Client: What is the target?

Consultant: FliS, a bacterial flagellar secretion chaperone. The site is a largely helical surface mixing hydrophobic and charged side chains.

Client: Here is the target sequence: MIPNNPYQTYRNNAILTATKEELTLMLYDGALKFCNQNIKALEDKDFEAAHVLNMRVQDIIQEFQLSLDDQYEISESFVLLYDYLYRRTVEGNIQKDKEIMEEVRGLLKELRDTWKEAMQLAKKRPMAQAIVNE

And the starting minibinder, which receives the mutations: EDEDEDEEDELSRYRRNARDLKQLLKQLKKAIKLLNGADDDEDEEDEEEEEEEDDDDDDDDDDDDDDDGDDSPEKIREALLLIMDFMKAVRPI

This is the structural model for those sequences.
Amino acid sequence: MIPNNPYQTYRNNAILTATKEELTLMLYDGALKFCNQNIKALEDKDFEAAHVLNMRVQDIIQEFQLSLDDQYEISESFVLLYDYLYRRTVEGNIQKDKEIMEEVRGLLKELRDTWKEAMQLAKKRPMAQAIVNE
Amino acid sequence: EDEDEDEEDELSRYRRNARDLKQLLKQLKKAIKLLNGADDDEDEEDEEEEEEEDDDDDDDDDDDDDDDGDDSPEKIREALLLIMDFMKAVRPI
């Protein structure tokens, strides 16, 4: 896997310096940004922009679904959570329904806040070490 | 007719999934708060008793006083496992 493209080389280098947790946070933040822009577009009745922004949200939710590690018991709940988010996002696009997209945004915000708090907790105390050393 | 029954089942599934998802997020938030509360308070048992007279005893700091009785070692372990599994499941591999 040696990139022949100089642009690919420098982008791969940037990705390799971001932690896995930072990449996840960036995806949540991106999804929230697109949700906010989608809701604004719906309020303005700019349905072409709303469609494009909704598709961006769908793309990010699909990335969460793709990257989910399903070997953990909690993963079953996240399979359902991301599937629900994806389906609601699609329905919000079909109906051009701001309230559906506000629901999606709210759930994504709770996920993002929870993830950020978990990252901060892991920084203060190594969770793996605390459990393993016990 | 057929569509009505299919829509009702799908709607019920969505509503149940939404409840389960909110409960999961609430569980995660509570686990994080428990773990942060145990660390941020430093010592859940004694420090608040003596510090109550000092700076927070007039206000209780609802989080600290209420959480002292709930900081059993088993709940802390469960919270740690839940948060570890959450982070390992969600982060990109």

Consultant: All structures and effects here come from prediction, and real binding may differ.

Client: Rate L21M/F86S/R91F: helps, hurts, or neutral?

Consultant: It hurts predicted binding, and the model cannot place the binder reliably. Binder Phe86 normally lies against target Phe78 and Trp115, and binder Arg91 pairs with target Glu21. Losing the ring or the charge could be responsible.

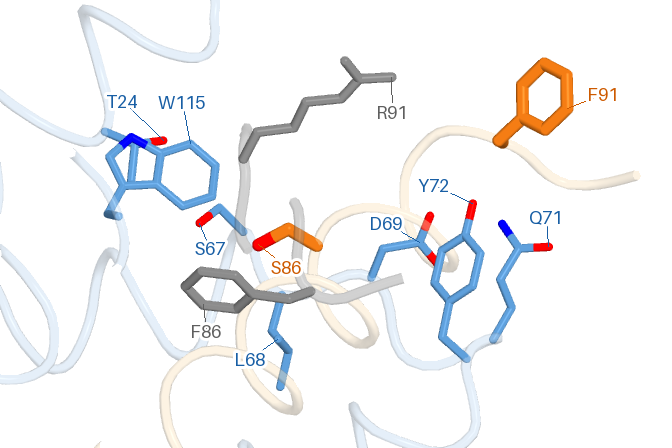
R91F and F86S, overlaid on the earlier pose near target Tyr72 and Trp115, with old side chains gray, new ones orange and target residues blue. Only one of the repeated predictions is pictured each time, with dashes for its possible hydrogen bonds; some don't hold up in repeat predictions, and the text doesn't count them.

Client: Would K75R/R77Q/L81V be a gain or a loss?

Consultant: A predicted gain, making it the current lead. Binder Arg77 gives up its salt bridge to target Glu134, and none of the new side chains holds a steady contact, so the interface doesn't explain this.

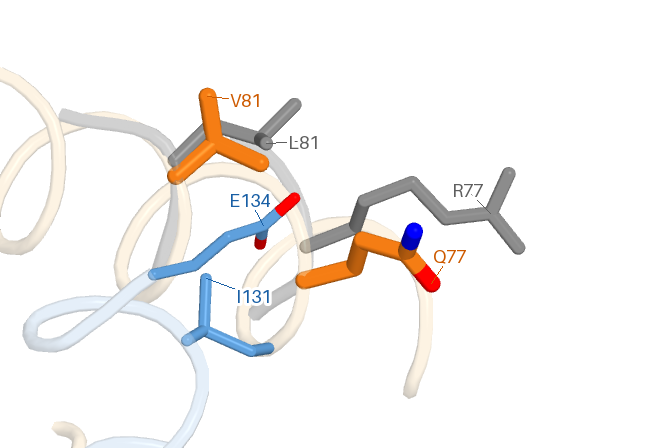
R77Q and L81V near target Ile131 and Glu134.

Client: Should Y14N/I32V/L80E be considered a gain-of-binding design?

Consultant: Yes, it is expected to gain, and takes the lead. Binder Asn14 stays against target Tyr84 and adds a hydrogen bond to Arg87. Binder Glu80 forms a salt bridge with target Arg125, while the smaller Val32 retains target Glu117 and Leu121. The new polar pairings may help.

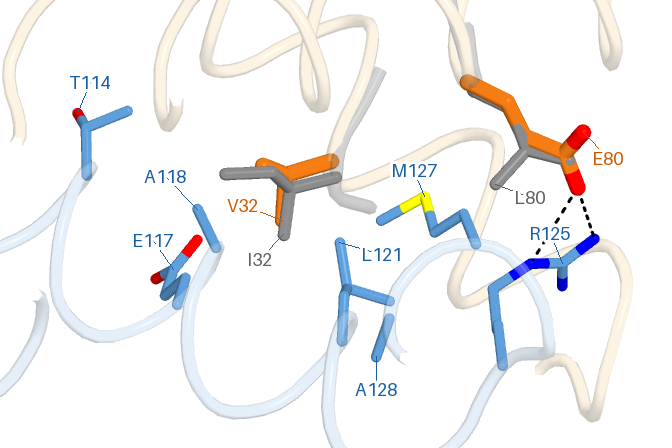
I32V and L80E near target Glu117, Leu121 and Arg125.

Client: What's the effect of A18S/M87Y?

Consultant: Negative, as modelled. Binder Tyr87 hydrogen-bonds to target Glu21 but loses methionine's contacts with target Ala118 and Met119. A flexible chain may fit better than a ring. Binder Ser18 still meets target Tyr84.

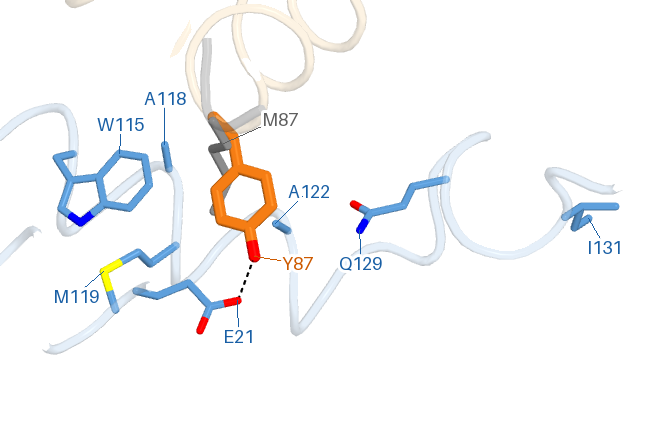
M87Y near target Glu21, Trp115, Ala118 and Met119.

Client: Give me a call on L21A/L24I/L82Y/V90A: keep, cut, or indifferent?

Consultant: Cut; predicted binding worsens. Binder positions 21, 24 and 90 lose target Leu107, Ile74 and Phe78, respectively. Binder Tyr82 settles against target Ile74, but apparently cannot offset the thinner hydrophobic packing.

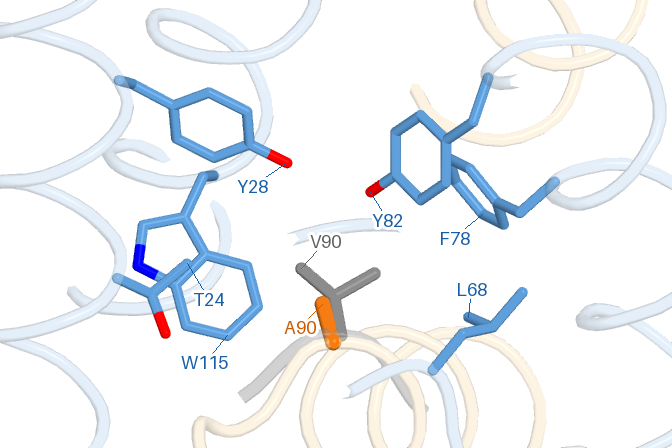
V90A near target Phe78 and Trp115.

Client: How would you rate A18I/L25W/M84L?

Consultant: It is expected to hurt. Binder Trp25 adds target Phe78, Leu81 and a hydrogen bond to Glu110, yet binder Asn17 and Leu21 lose contacts. Binder Leu84 trades target Met127 and Ile131 for Ala128. The added bulk may displace neighbors.

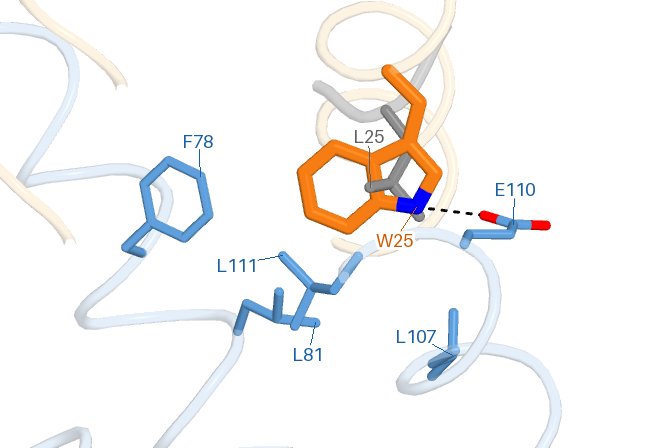
L25W near target Phe78, Leu81 and Glu110.

Client: Is N17Q/L21S/N36Q/M84A a gain or a loss?

Consultant: A computed gain, and the new lead. The longer binder Gln17 hydrogen-bonds to target Arg87, and binder Gln36 rests against target Leu121. Binder Ser21 and Ala84 shed contacts, while binder Leu24 picks up target Leu81. No single mutation can take the credit.

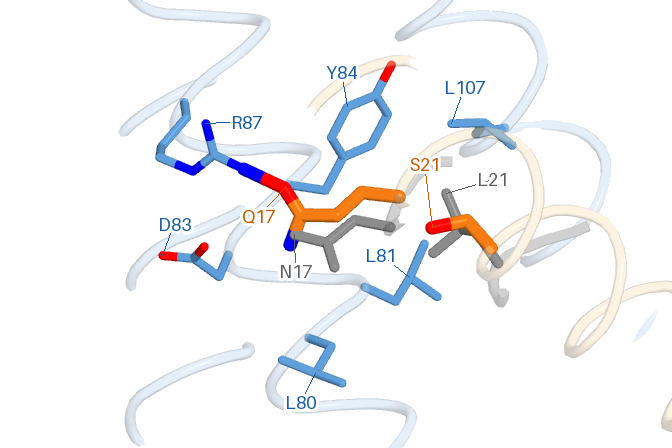
N17Q and L21S near target Leu81, Tyr84 and Arg87.

Client: Does R13L/L35D/R91Q count as a gain-of-binding design?

Consultant: No, predicted binding falls sharply. Binder positions 13 and 91 lose their salt bridges to target Asp83 and Glu21, and binder Asp35 puts a charge against hydrophobic target Leu121. Each could contribute.

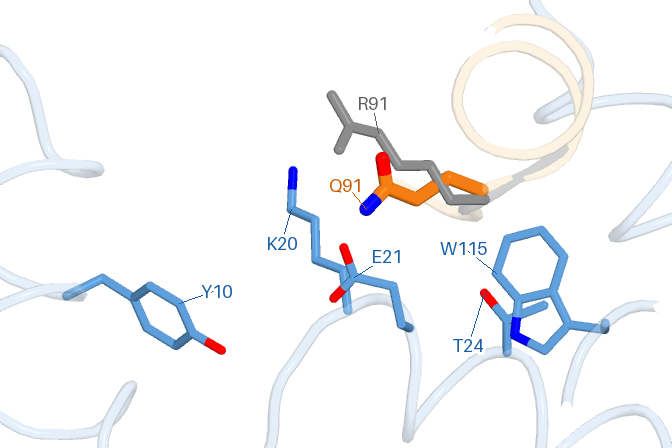
R91Q near target Lys20, Glu21 and Trp115.

Client: What does L28E/V32T/F86Y/P92Y do?

Consultant: Negative, strongly so in the prediction, with no dependable binding arrangement. Binder Leu28 normally covers target Ile74 and Phe78, where burying a glutamate would probably be costly.

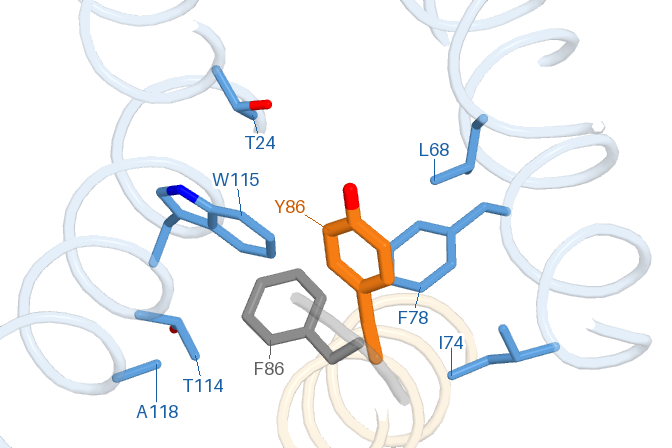
F86Y near target Phe78, Thr114 and Trp115.

Client: Keep or cut L24Y/A89K?

Consultant: Cut; modelled binding drops steeply and the placement becomes uncertain. Binder Leu24 normally nestles among target Ile74, Phe78 and Leu81, while binder Ala89 shares a backbone hydrogen bond with target Asp69. Larger, more polar side chains may fit poorly there.

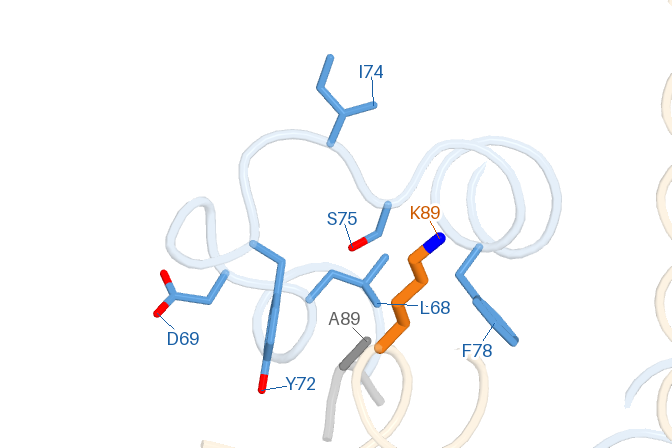
A89K near target Asp69 and Tyr72.

Client: Does L24E/L35I help or hurt?

Consultant: It hurts predicted binding badly. Binder Glu24 loses target Phe78 and Leu81, suggesting this oily patch disfavors charge. Binder Ile35 keeps target Leu121, but binder Gln17 loses its hydrogen bond to target Arg87.

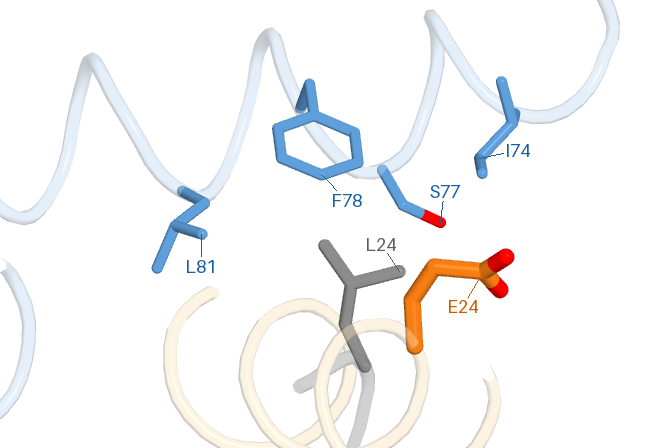
L24E near target Ile74, Phe78 and Leu81.

Client: Would A89I/R91Y/I93Q gain or lose binding?

Consultant: A predicted loss. Binder Ile89 keeps the backbone bond and touches more of the target, including Leu68 and Phe78. However, binder Tyr91 gives up target Trp115 and the Glu21 salt bridge, which may outweigh that.

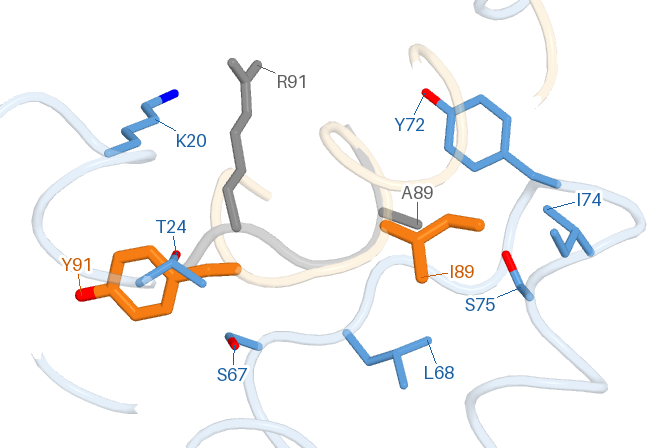
A89I and R91Y near target Lys20, Leu68 and Tyr72.

Client: Should K22V/L24E/L82F be considered a gain?

Consultant: No, a large loss is expected. Binder Glu24 again loses target Phe78 and Leu81, while contacts at binder positions 22 and 82 hardly change. The repeat points toward the glutamate.

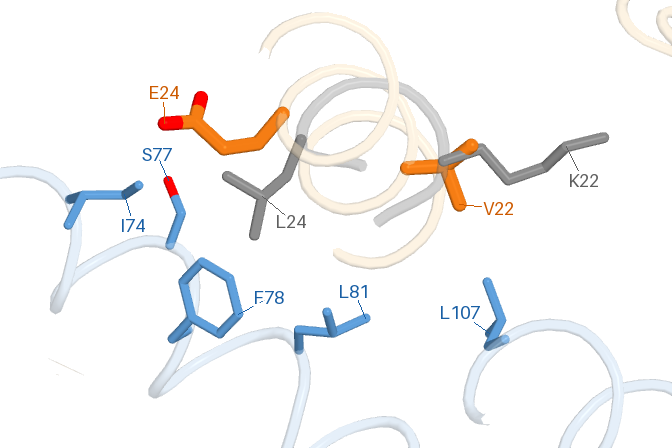
L24E and K22V near target Phe78, Leu81 and Leu107.

Client: A verdict on D39Y/I93V?

Consultant: Positive, by prediction, so it becomes the current lead. Binder Asp39 only grazes target Arg125, whereas tyrosine lies against both Arg125 and Leu121. That broader surface plausibly helps, although binder Glu80 loses its salt bridge. Binder Val93 makes little contact.

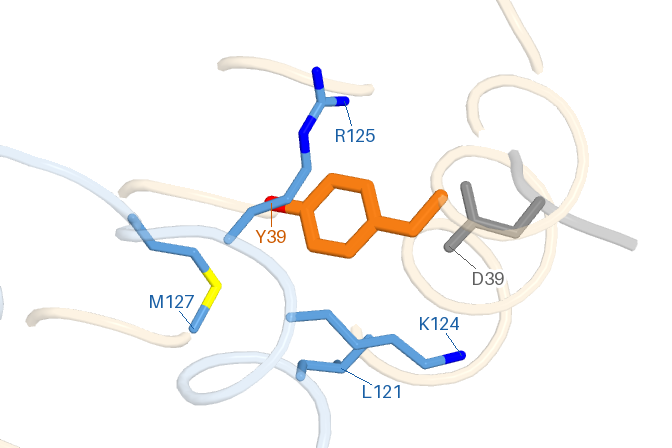
D39Y near target Leu121 and Arg125.

Client: Your call on L28N/V32Y/R91L?

Consultant: Cut; predicted binding is far weaker, with no reliable placement. The binder puts a polar group where Leu28 covers target Ile74 and Phe78, adds bulk beside target Leu121, and removes the charge facing target Glu21. Their effects can't be separated.

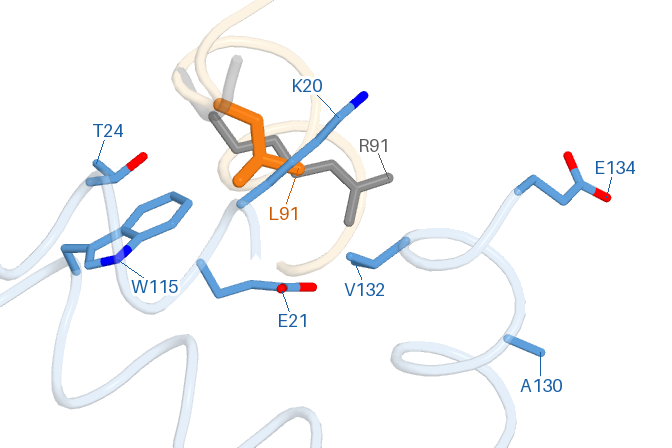
R91L near target Lys20, Glu21 and Trp115.

Client: Rate A18L/D43T/D85Q.

Consultant: Roughly neutral in the model, so the current lead stays. Binder Leu18 reaches target Leu107, but binder Leu24 loses target Leu81, perhaps cancelling the benefit. Binder Gln85 keeps target Tyr72, and binder Thr43 only brushes target Lys124.

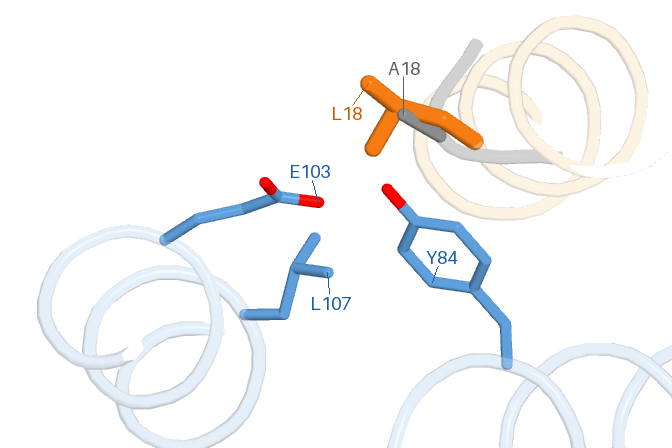
A18L near target Tyr84 and Leu107.

Client: Gain or loss for Y39D/V90A?

Consultant: A large predicted loss. Binder Asp39 and Glu80 form salt bridges with target Arg125, but position 39 loses target Leu121. Binder Ala90 also retreats from target Phe78 and Trp115. Charge pairing apparently cannot replace that packing.

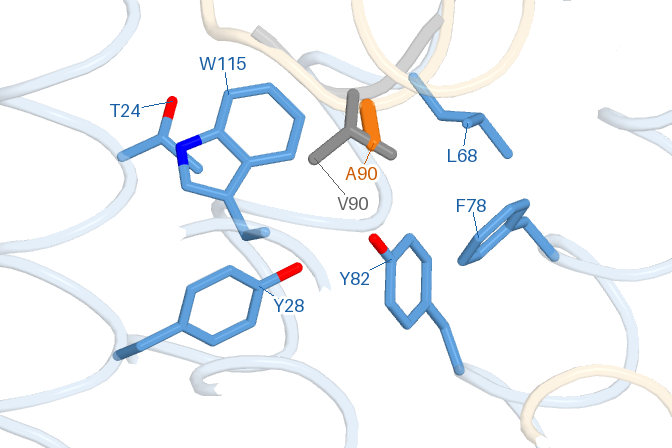
V90A near target Phe78 and Trp115.

Client: Is Q77H/D85Q/V90A a gain-of-binding design?

Consultant: No, it is expected to lose binding. Binder Gln85 adds a hydrogen bond to the backbone of target Ile74, and binder His77 has no steady partner. Binder Ala90 loses target Trp115, again suggesting alanine is too small.

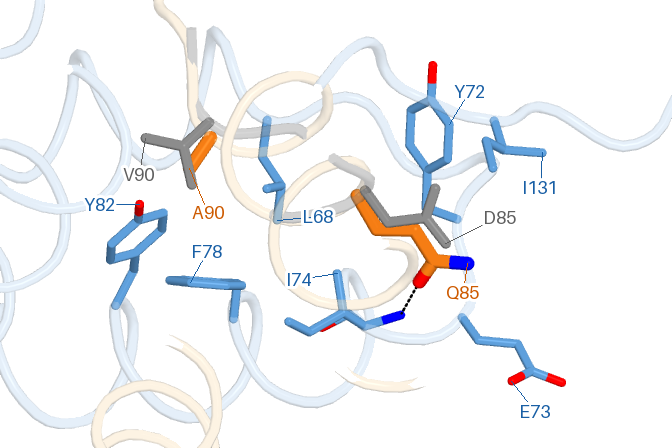
V90A and D85Q near target Tyr72, Ile74 and Phe78.

Client: And the effect of L24F/Y39F/D85K/F86Y?

Consultant: Negative, as computed. The mutated residues keep their partners, and binder Tyr86 adds a hydrogen bond to the backbone of target Trp115. Elsewhere, binder Asn14, Leu28 and Ile83 lose contacts, so the larger side chains may disturb the fit.

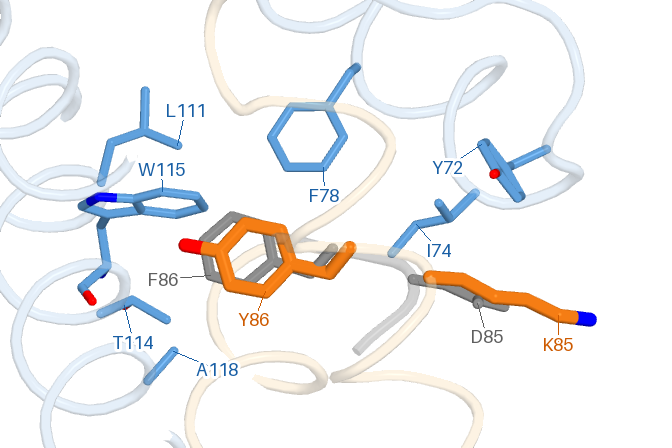
F86Y and D85K near target Tyr72, Phe78 and Trp115.

Client: Which design is best overall?

Consultant: The one combining K75R/R77Q/L81V, Y14N/I32V/L80E, N17Q/L21S/N36Q/M84A and D39Y/I93V. It is predicted to bind far better than the start, with a confidently modelled interface.

Its sequence is: EDEDEDEEDELSRNRRQARDSKQLLKQLKKAVKLLQGAYDDEDEEDEEEEEEEDDDDDDDDDDDDDDDGDDSPERIQEAEVLIADFMKAVRPV

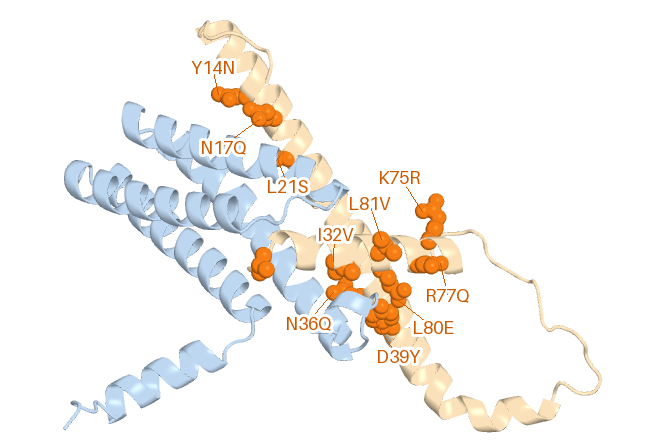
The final complex, with the target pale blue, the binder pale orange and side chains differing from the start as orange spheres.

Client: So what does this target want from a binder?

Consultant: The predictions favor a hydrophobic core: binder Leu24 and Leu28 against target Ile74 and Phe78, with binder Phe86, Met87 and Val90 around target Trp115. At the edges, they favor binder Arg13 and Arg91 opposite target Asp83 and Glu21, amides at binder 14 and 17 for target Arg87, and binder Tyr39 over target Leu121 and Arg125.

They disfavor charged or polar residues at binder 24 and 28, alanine at 90, and losing the arginine at 91. Extra bulk in the core also tends to fare poorly, even when it adds a hydrogen bond. Since the mutations come in groups, these preferences remain inferences.